# Mutating a minibinder against RNA polymerase subunit sigma-24

The target was RNA polymerase subunit sigma-24 from Actinomycetes.

Target sequence: MADGGTRADFEAYVAARYGALLGLAYLLTQDRGLAEDLVQVTLTKCWLAWRKVQADDPTAYVRRVMVNTHTEWWRRRRGGKELPTDDLSAVAPAAYGAGSVRLVEHSDLMQALRRLPKKMCAAVVLRYFEDLSEAETADVLGCSIGTVKSQTHRALTKLRVDLNSQATTETR

Starting binder: MTIPEKYEVLARETKELLNNPDATIPMLKAQIAKGRELFRQTGSAEPAVAPFMLILREAIMTDEQEEEEAERNA

Here is the predicted structure of the unmutated complex.
């Protein structure tokens, strides 16, 4: 059993891809601590199945596990949520970095992304942050390409409306 | 360069790119890739997120234009 699914191979994969996975998790959860937790749980699940992962690049599988885990958490939190959104300001710091690390300001668009339904948010993040095709996104989400197209369009429309609440376009 | 110095350079490059009206989608995608690479080392998603926001703004505008064209043709 030495020719696939080794600890060294998994650790090399994680080292190479952790930053990208954390970025994806951050955009999905919009909370740094939840993002780290999501990555940790995702990688634990992937490790338990690692010997059965047969792709040269398992990233599509890992992304699918992450998105499914996030969706599962959201469903559970929705059932017990009395304080989900009111603490967002405490989790998304307004201040730019401490010490020498500089933070780029989070925009109104990031806030609009936070308000998206989670399926729509996942579609947008996979398409435009991960730079996946519609087909690759469909594979990760476990849905049809048509569903990806519709979820992406709906998401972009909702983002536009949210951003244009000012005077650019009157919408209901 | 040290990790903090690499981050400061990346943050400056990102800010300059965000303020560049001629920035192209390929330039923004390259910046996302740099930000993702450094994210592991610093734990900061900001250098990848900011250029993603610009790409997303462009996608919103493109989708609006396509919707308006479809409405005229309907």
């Amino acid at each position: 059993m030495a020719d696939g699914g080794t600890r060294a191979d998994f650790e090399a994969y994680v080292a190479a891809r952790y930053g990208a996975l954390l970025g994806l998790a951050y955009l999905l959860t919009q909370d740094r601590g939840l993002a780290e937790d999501l990555v940790q749980v995702t990688l634990t699940k992937c490790w338990l199945a690692w010997r059965k992962v047969q792709a040269d690049d398992p990233t599509a599988y890992v992304r699918r596990v992450m998105v499914n885990t996030h969706t599962e958490w959201w469903r559970r939190r929705r059932g017990g949520k009395e304080l989900p959104t009111d603490d967002l300001s405490a989790v998304a710091p307004a201040a730019y970095g401490a010490g020498s690390v500089r933070l780029v300001e989070h925009s109104d668009l990031m806030q609009a992304l936070r308000r998206l339904p989670k399926k729509m948010c996942a579609a947008v993040v996979l398409r435009y942050f991960e730079d996946l095709s519609e087909a690759e996104t469909a594979d990760v989400l476990g849905c049809s390409i048509g569903t990806v197209k519709s979820q992406t369009h709906r998401a972009l429309t909702k983002l536009r409306v949210d951003l244009n609440s000012q005077a650019t376009t009157e919408t209901r | 360069m040290t990790i903090p110095e690499k981050y400061e350079v990346l943050a400056r490059e990102t800010k300059e790119l965000l303020n560049n009206p001629d920035a192209t989608i390929p330039m923004l995608k390259a910046q996302i890739a740099k930000g993702r690479e450094l994210f592991r080392q610093t734990g900061s998603a900001e250098p990848a997120v900011a250029p993603f926001m610009l790409i997303l703004r462009e996608a919103i505008m493109t989708d609006e234009q396509e919707e308006e064209e479809a409405e005229r043709n309907a």

All structures and changes in binding were predicted, not measured.

## Step 1: R36K/R57V/E67D

Against the reference (the best design so far, here the starting binder), R36K/R57V/E67D was predicted to give a poorer binder. On the binder's second helix, K36 kept arginine's contacts, including the salt bridge to target E130. On the third, V57 only grazed target L109, and the shorter D67 lost the salt bridge to target R160. Either loss may have contributed, and the mutations were dropped.

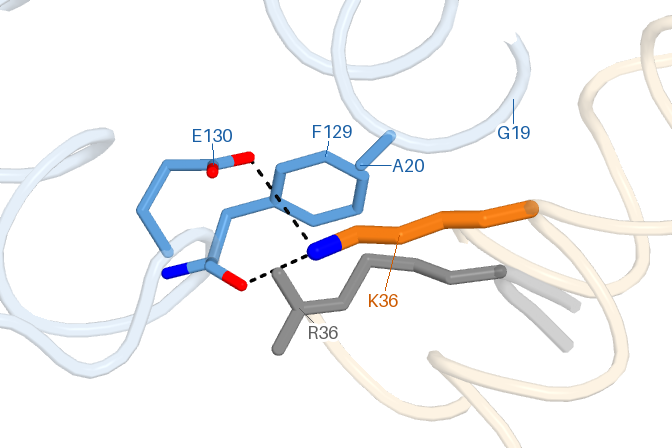
R36K near target A20, F129 and E130, with the old side chain gray, the new one orange and target residues blue. Dashes in these pictures mark polar contacts in a single prediction; some don't hold up in repeat predictions, and the text doesn't count them.

## Step 2: R36F/R57V/E67W

After R36F/R57V/E67W, the predicted affinity was far higher, and this variant became the reference. F36 gave up the salt bridge to target E130 but lay against target G23, Y26, L27 and F129, a largely nonpolar patch suited to an aromatic ring. W67 traded its salt bridge for packing on target H153, while V57 made no lasting contact.

The binder also shifted, bringing its V49 against target L109 and M110. The new aromatic packing plausibly drove the gain, though neither ring was introduced alone.

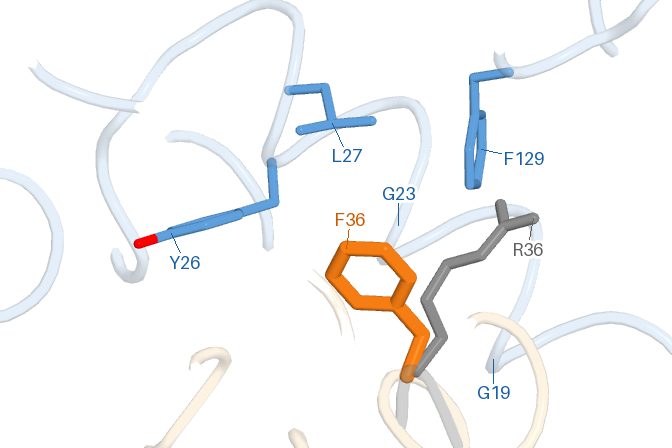
R36F among target G23, Y26, L27 and F129, with the old binder laid onto the new pose.

## Step 3: V49Y/F52W/E64Q

The computed verdict on V49Y/F52W/E64Q was a large loss. Y49 left target L109 and M110 for Y26, W52 reached those two residues but left Y128, and Q64 lost the salt bridge to target R160. The binder moved, and its K29, I32 and F36 each lost a contact. The two larger rings may have pushed it out of register.

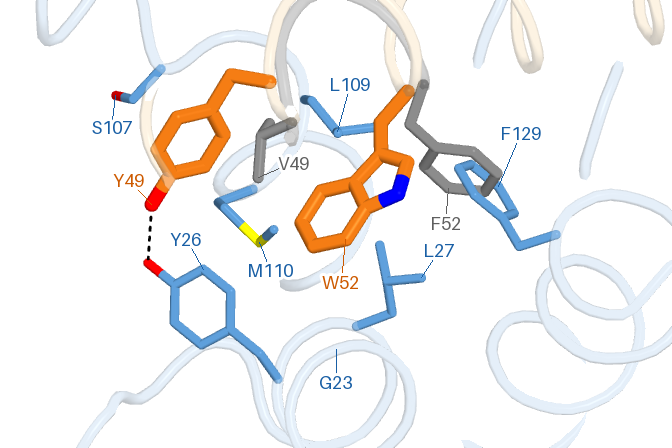
F52W and V49Y near target Y26, L27, L109, M110 and F129.

## Step 4: F36Q/F39V/W67V

The predicted interface for F36Q/F39V/W67V was far worse than that of the reference, and the binder could not be placed reliably. Three aromatic side chains went at once, including F39, which had rested on target L22, Y26 and R32. Smaller or polar replacements probably covered these surfaces poorly.

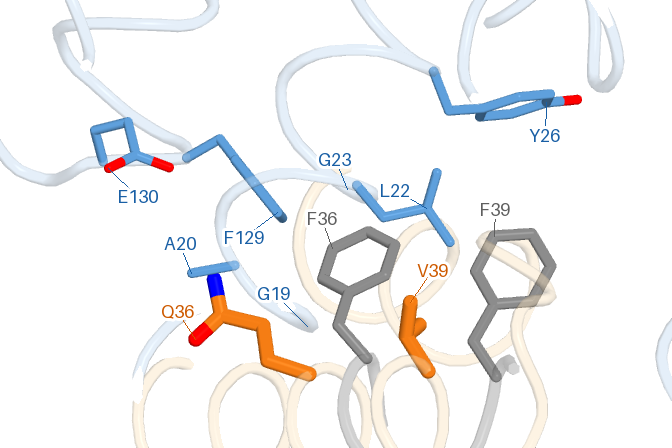
F36Q and F39V near target L22, G23, Y26 and F129.

## Step 5: F36V/R40K/A59P

With F36V/R40K/A59P, predicted binding deteriorated sharply, leaving no trustworthy pose. Valine offered less surface than the F36 ring, and lysine replaced an arginine that hydrogen-bonded to the backbone of target R32. Proline may have distorted the third helix where A59 met target Y128 and L156. The three effects could not be separated.

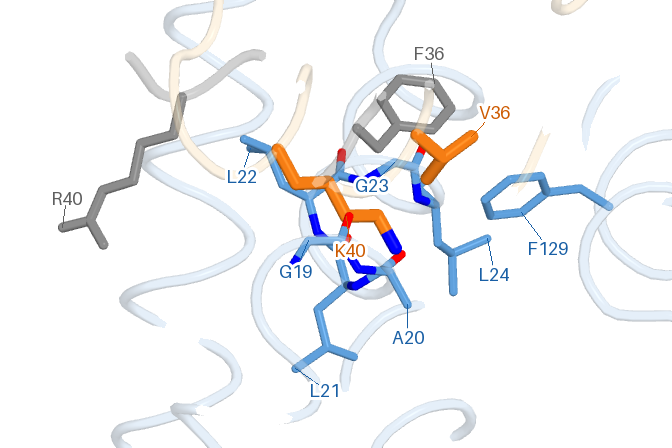
F36V and R40K near target L22, G23 and F129, with the variant laid onto the earlier design's pose.

## Step 6: I32H

Swapping in I32H made the binder much weaker in the prediction, with its position uncertain. I32, on the second helix, had packed against target F129. The more polar, flatter histidine was probably a poor match for this hydrophobic contact.

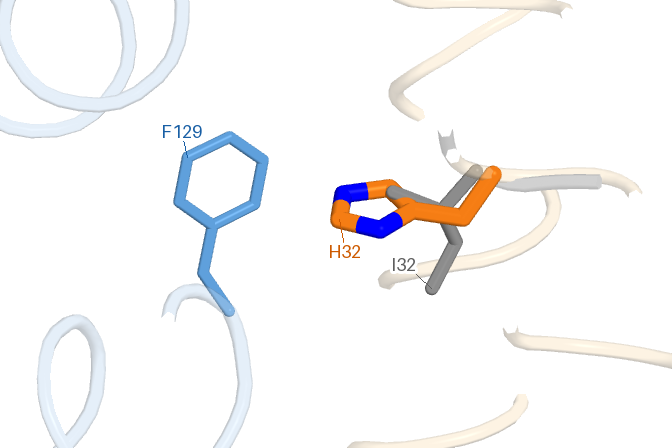
I32H beside target F129.

## Step 7: R40V/F52A/E64K

Against the reference, R40V/F52A/E64K was predicted to leave binding about unchanged, and it was not adopted. V40 still touched target Y18 but lost the backbone hydrogen bond. A52 kept only target F129, and K64 lay against target R160 without a salt bridge.

New contacts from binder I55 to target F129 and from binder L56 to target L159 may have compensated. In this combination, neither the ring at 52 nor the two polar links was indispensable.

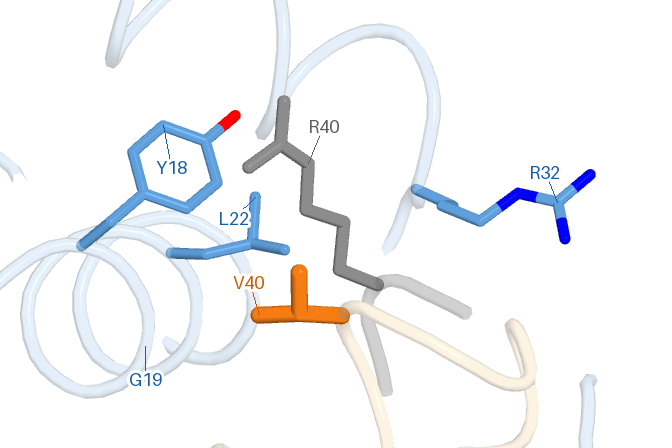
R40V near target Y18, L22 and R32.

## Step 8: D63N

After D63N, the predicted affinity was far lower, and no dependable pose emerged. D63, on the third helix, had hydrogen-bonded to target H153 and packed against it and L156. Asparagine is almost the same size, which suggested that the carboxylate's charge or hydrogen-bond acceptors mattered.

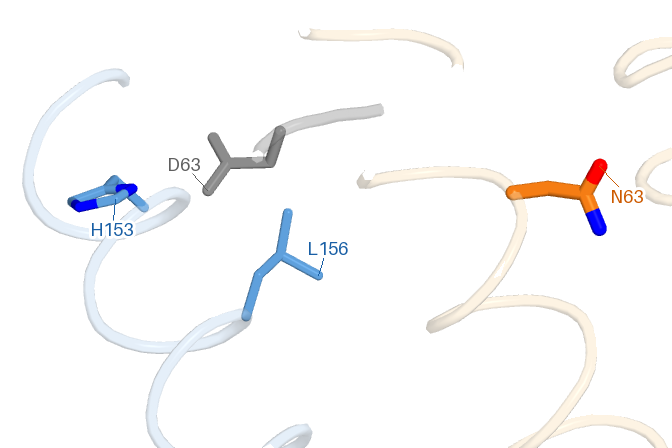
D63N by target H153 and L156, with the variant laid onto the earlier design's pose.

## Step 9: T42I/S44D/D63E

T42I/S44D/D63E came out as a large predicted loss, without a credible placement. In the reference, binder T42 only brushed target R32, and S44 in the following loop had no stable contact. E63 kept the charge but added length, possibly spoiling the geometry at target H153, although the other two mutations could also have been responsible.

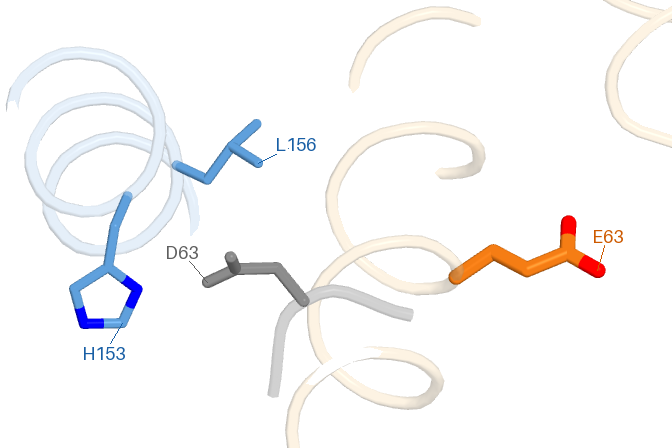
D63E by target H153 and L156, with the variant laid onto the earlier design's pose.

## Step 10: F39I

The modelled interface for F39I was far worse than the reference's, and the pose was unresolved. Isoleucine preserved hydrophobicity, so the loss pointed to shape. A branched side chain probably could not span target L22, Y26 and R32 as the flat ring had.

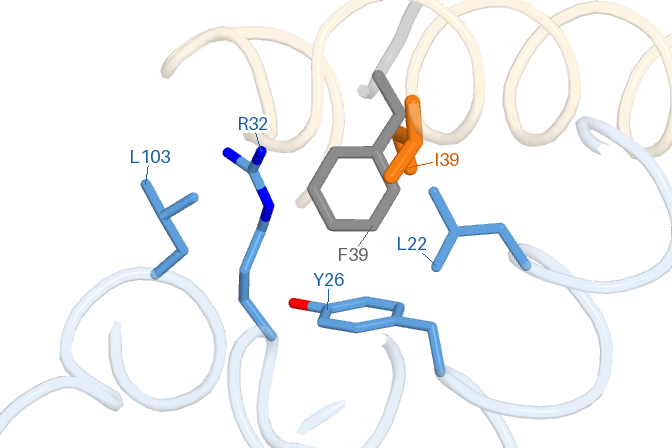
F39I near target L22, Y26 and R32, with the variant laid onto the earlier design's pose.

## Step 11: G43W

With G43W, computed binding fell steeply, and the binder found no convincing position. G43, in the loop between the second and third helices, had made only glancing contact with target R32. Tryptophan may have crowded the target or disfavored a turn that glycine's flexible backbone allowed.

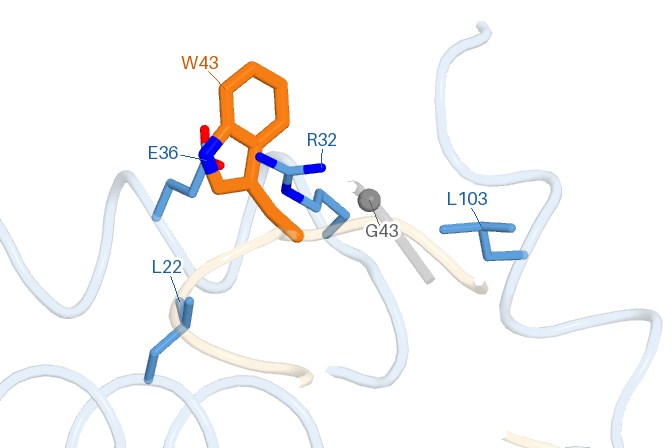
G43W near target L22, R32 and L103, with the variant laid onto the earlier design's pose.

## Step 12: L56T

Swapping in L56T gave a much weaker predicted binder with no reliable pose. L56, midway along the third helix, had nestled against target L109, V124 and Y128. Threonine likely underfilled this hydrophobic site while bringing a hydroxyl into it.

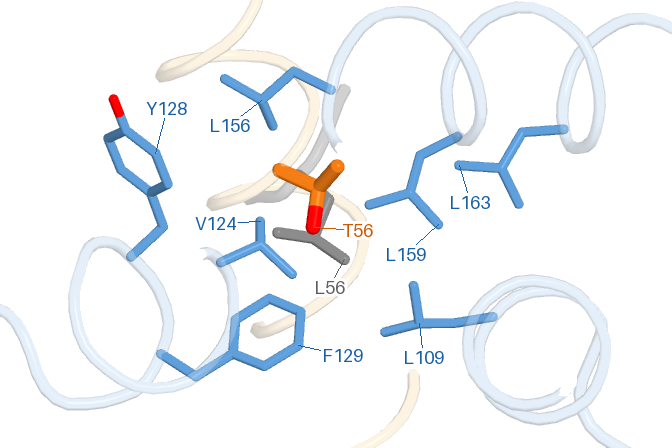
L56T among target L109, V124 and Y128.

## Step 13: E37Y/F52Q/D63E

Against the reference, E37Y/F52Q/D63E was predicted to give a far poorer binder, whose placement was unclear. Binder E37 had only skimmed target A16 and G19. Q52 put a polar amide where phenylalanine had met target L27, Y128 and F129, and E63 again lengthened the partner of target H153. No one mutation could be blamed.

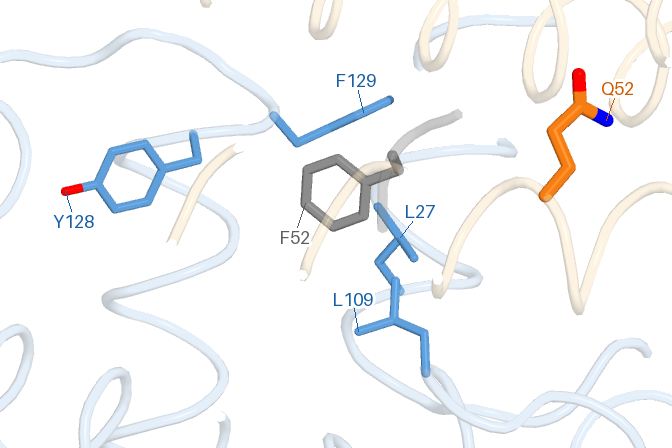
F52Q near target L27, Y128 and F129, with the variant laid onto the earlier design's pose.

## Step 14: R40L/I55M/E64A

After R40L/I55M/E64A, the expected affinity was far lower, and the complex could not be modelled with confidence. The side chains linking to target R32 and R160 were replaced, but step 7 had tolerated losing both links. Binder I55 had scarcely reached target Y128, so the contacts did not explain this result.

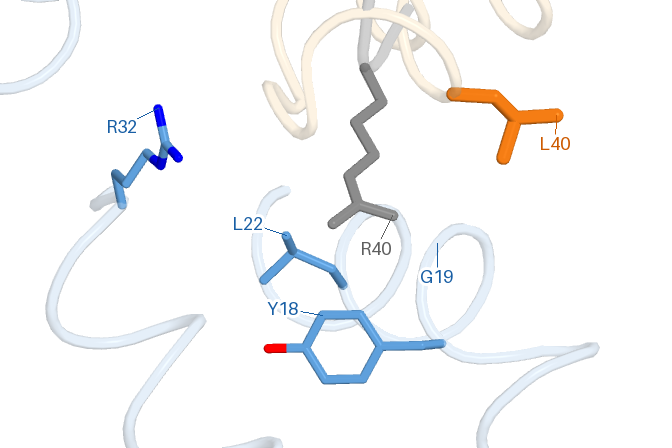
R40L near target Y18, L22 and R32.

## Step 15: F52E

The computed verdict on F52E was a heavy loss, with no settled pose. Since alanine had been tolerated here in step 7, losing the ring seemed an insufficient explanation. More likely, a charge was costly to bury among target L27, Y128 and F129.

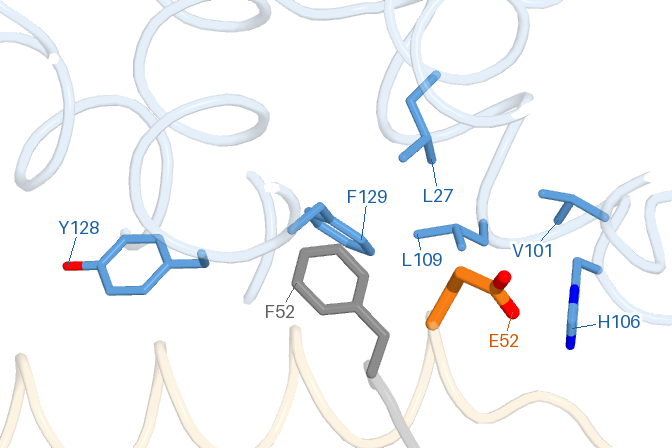
F52E among target L27, Y128 and F129.

## Step 16: D63P

The predicted interface for D63P was far worse than that of the reference. P63 lost its hold on target H153 and L156, and the binder shifted. Binder E64 also lost its salt bridge to target R160, and W67 left H153. Besides removing the carboxylate, proline probably disturbed this end of the helix.

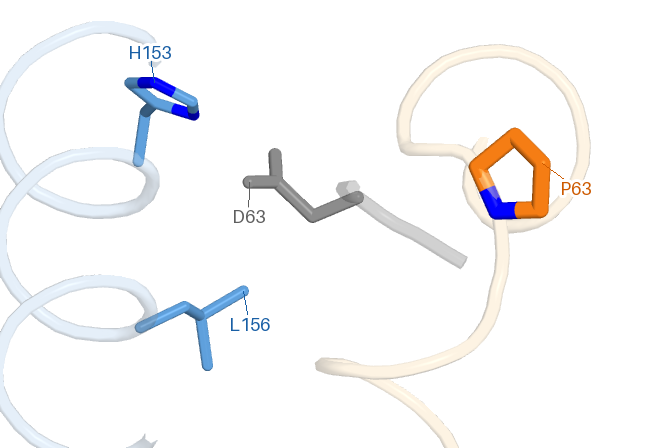
D63P by target H153 and L156.

## Step 17: V57R

With V57R, predicted binding improved, and this variant became the reference. Valine had made no lasting contact. As the pose shifted, the long arginine packed against target L163 and hydrogen-bonded to its backbone and to N164.

This restored the starting residue, which had originally rested on target L109. The reversal suggested that step 2 had gained despite R57V, showing how a costly mutation can travel with helpful ones.

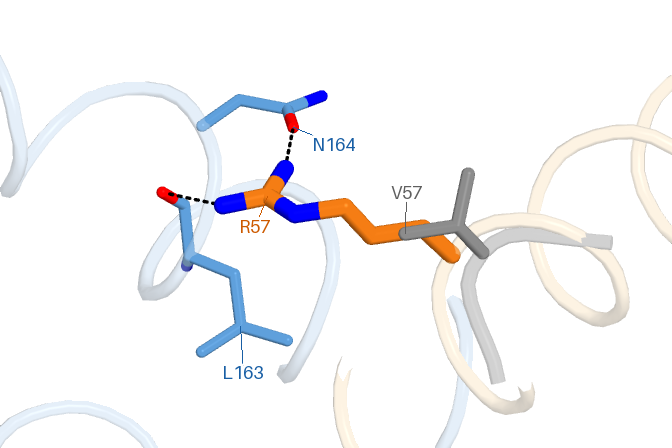
V57R beside target L163 and N164.

## Step 18: V49I

Swapping in V49I left predicted binding about the same as the reference's, so valine was kept. I49 still packed against target L109 and M110 but no longer H106, and binder R57 lost its packing on target L163. The extra carbon seemed to fit without adding anything useful.

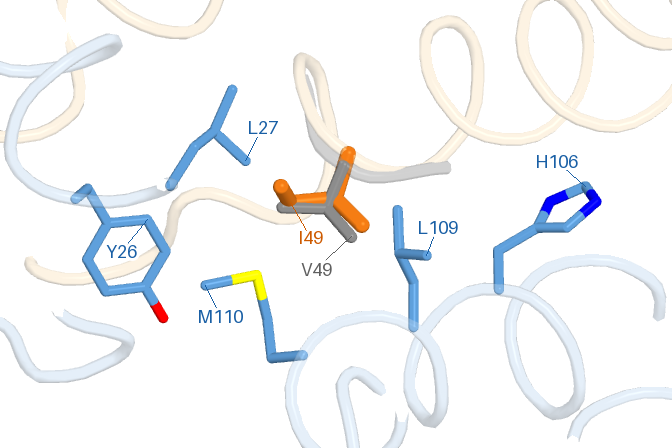
V49I near target H106, L109 and M110.

## The final design

The best design came from step 17 and differed from the start only by R36F/E67W. It was predicted to bind far better than the starting binder, with a confidently modelled interface.

Final binder: MTIPEKYEVLARETKELLNNPDATIPMLKAQIAKGFELFRQTGSAEPAVAPFMLILREAIMTDEQEWEEAERNA

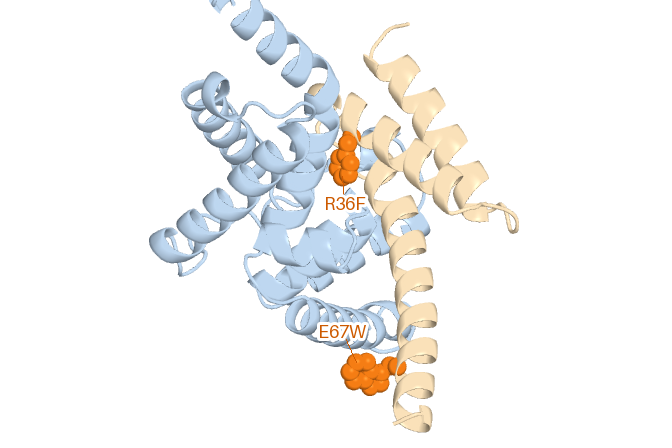
The final complex, with the target pale blue, the binder pale orange and the side chains that differ from the start as orange spheres.

## What the predictions favored

The predictions favored broad nonpolar packing from two binder helices. On the second, this meant I32 against target F129, an aromatic F36 across target G23, Y26, L27 and F129, and the F39 ring over target L22, Y26 and R32. On the third, it meant valine or isoleucine at 49, a nonpolar residue at 52, and L56 against target L109, V124 and Y128. W67 on target H153 accompanied the largest gain, though its share was never separated from that of F36.

Two polar binder residues had direct support: D63, hydrogen-bonded to target H153, and R57, reaching target L163 and N164. Binder positions 40 and 64 appeared more forgiving, at least in one combination.

The predictions argued against polar or charged replacements at binder positions 32, 52 and 56, isoleucine in place of the ring at 39, tryptophan at loop position 43, and asparagine or proline at 63. Enlarging both 49 and 52 was also suspect, as was glutamate at 63, but these were tested only alongside other mutations.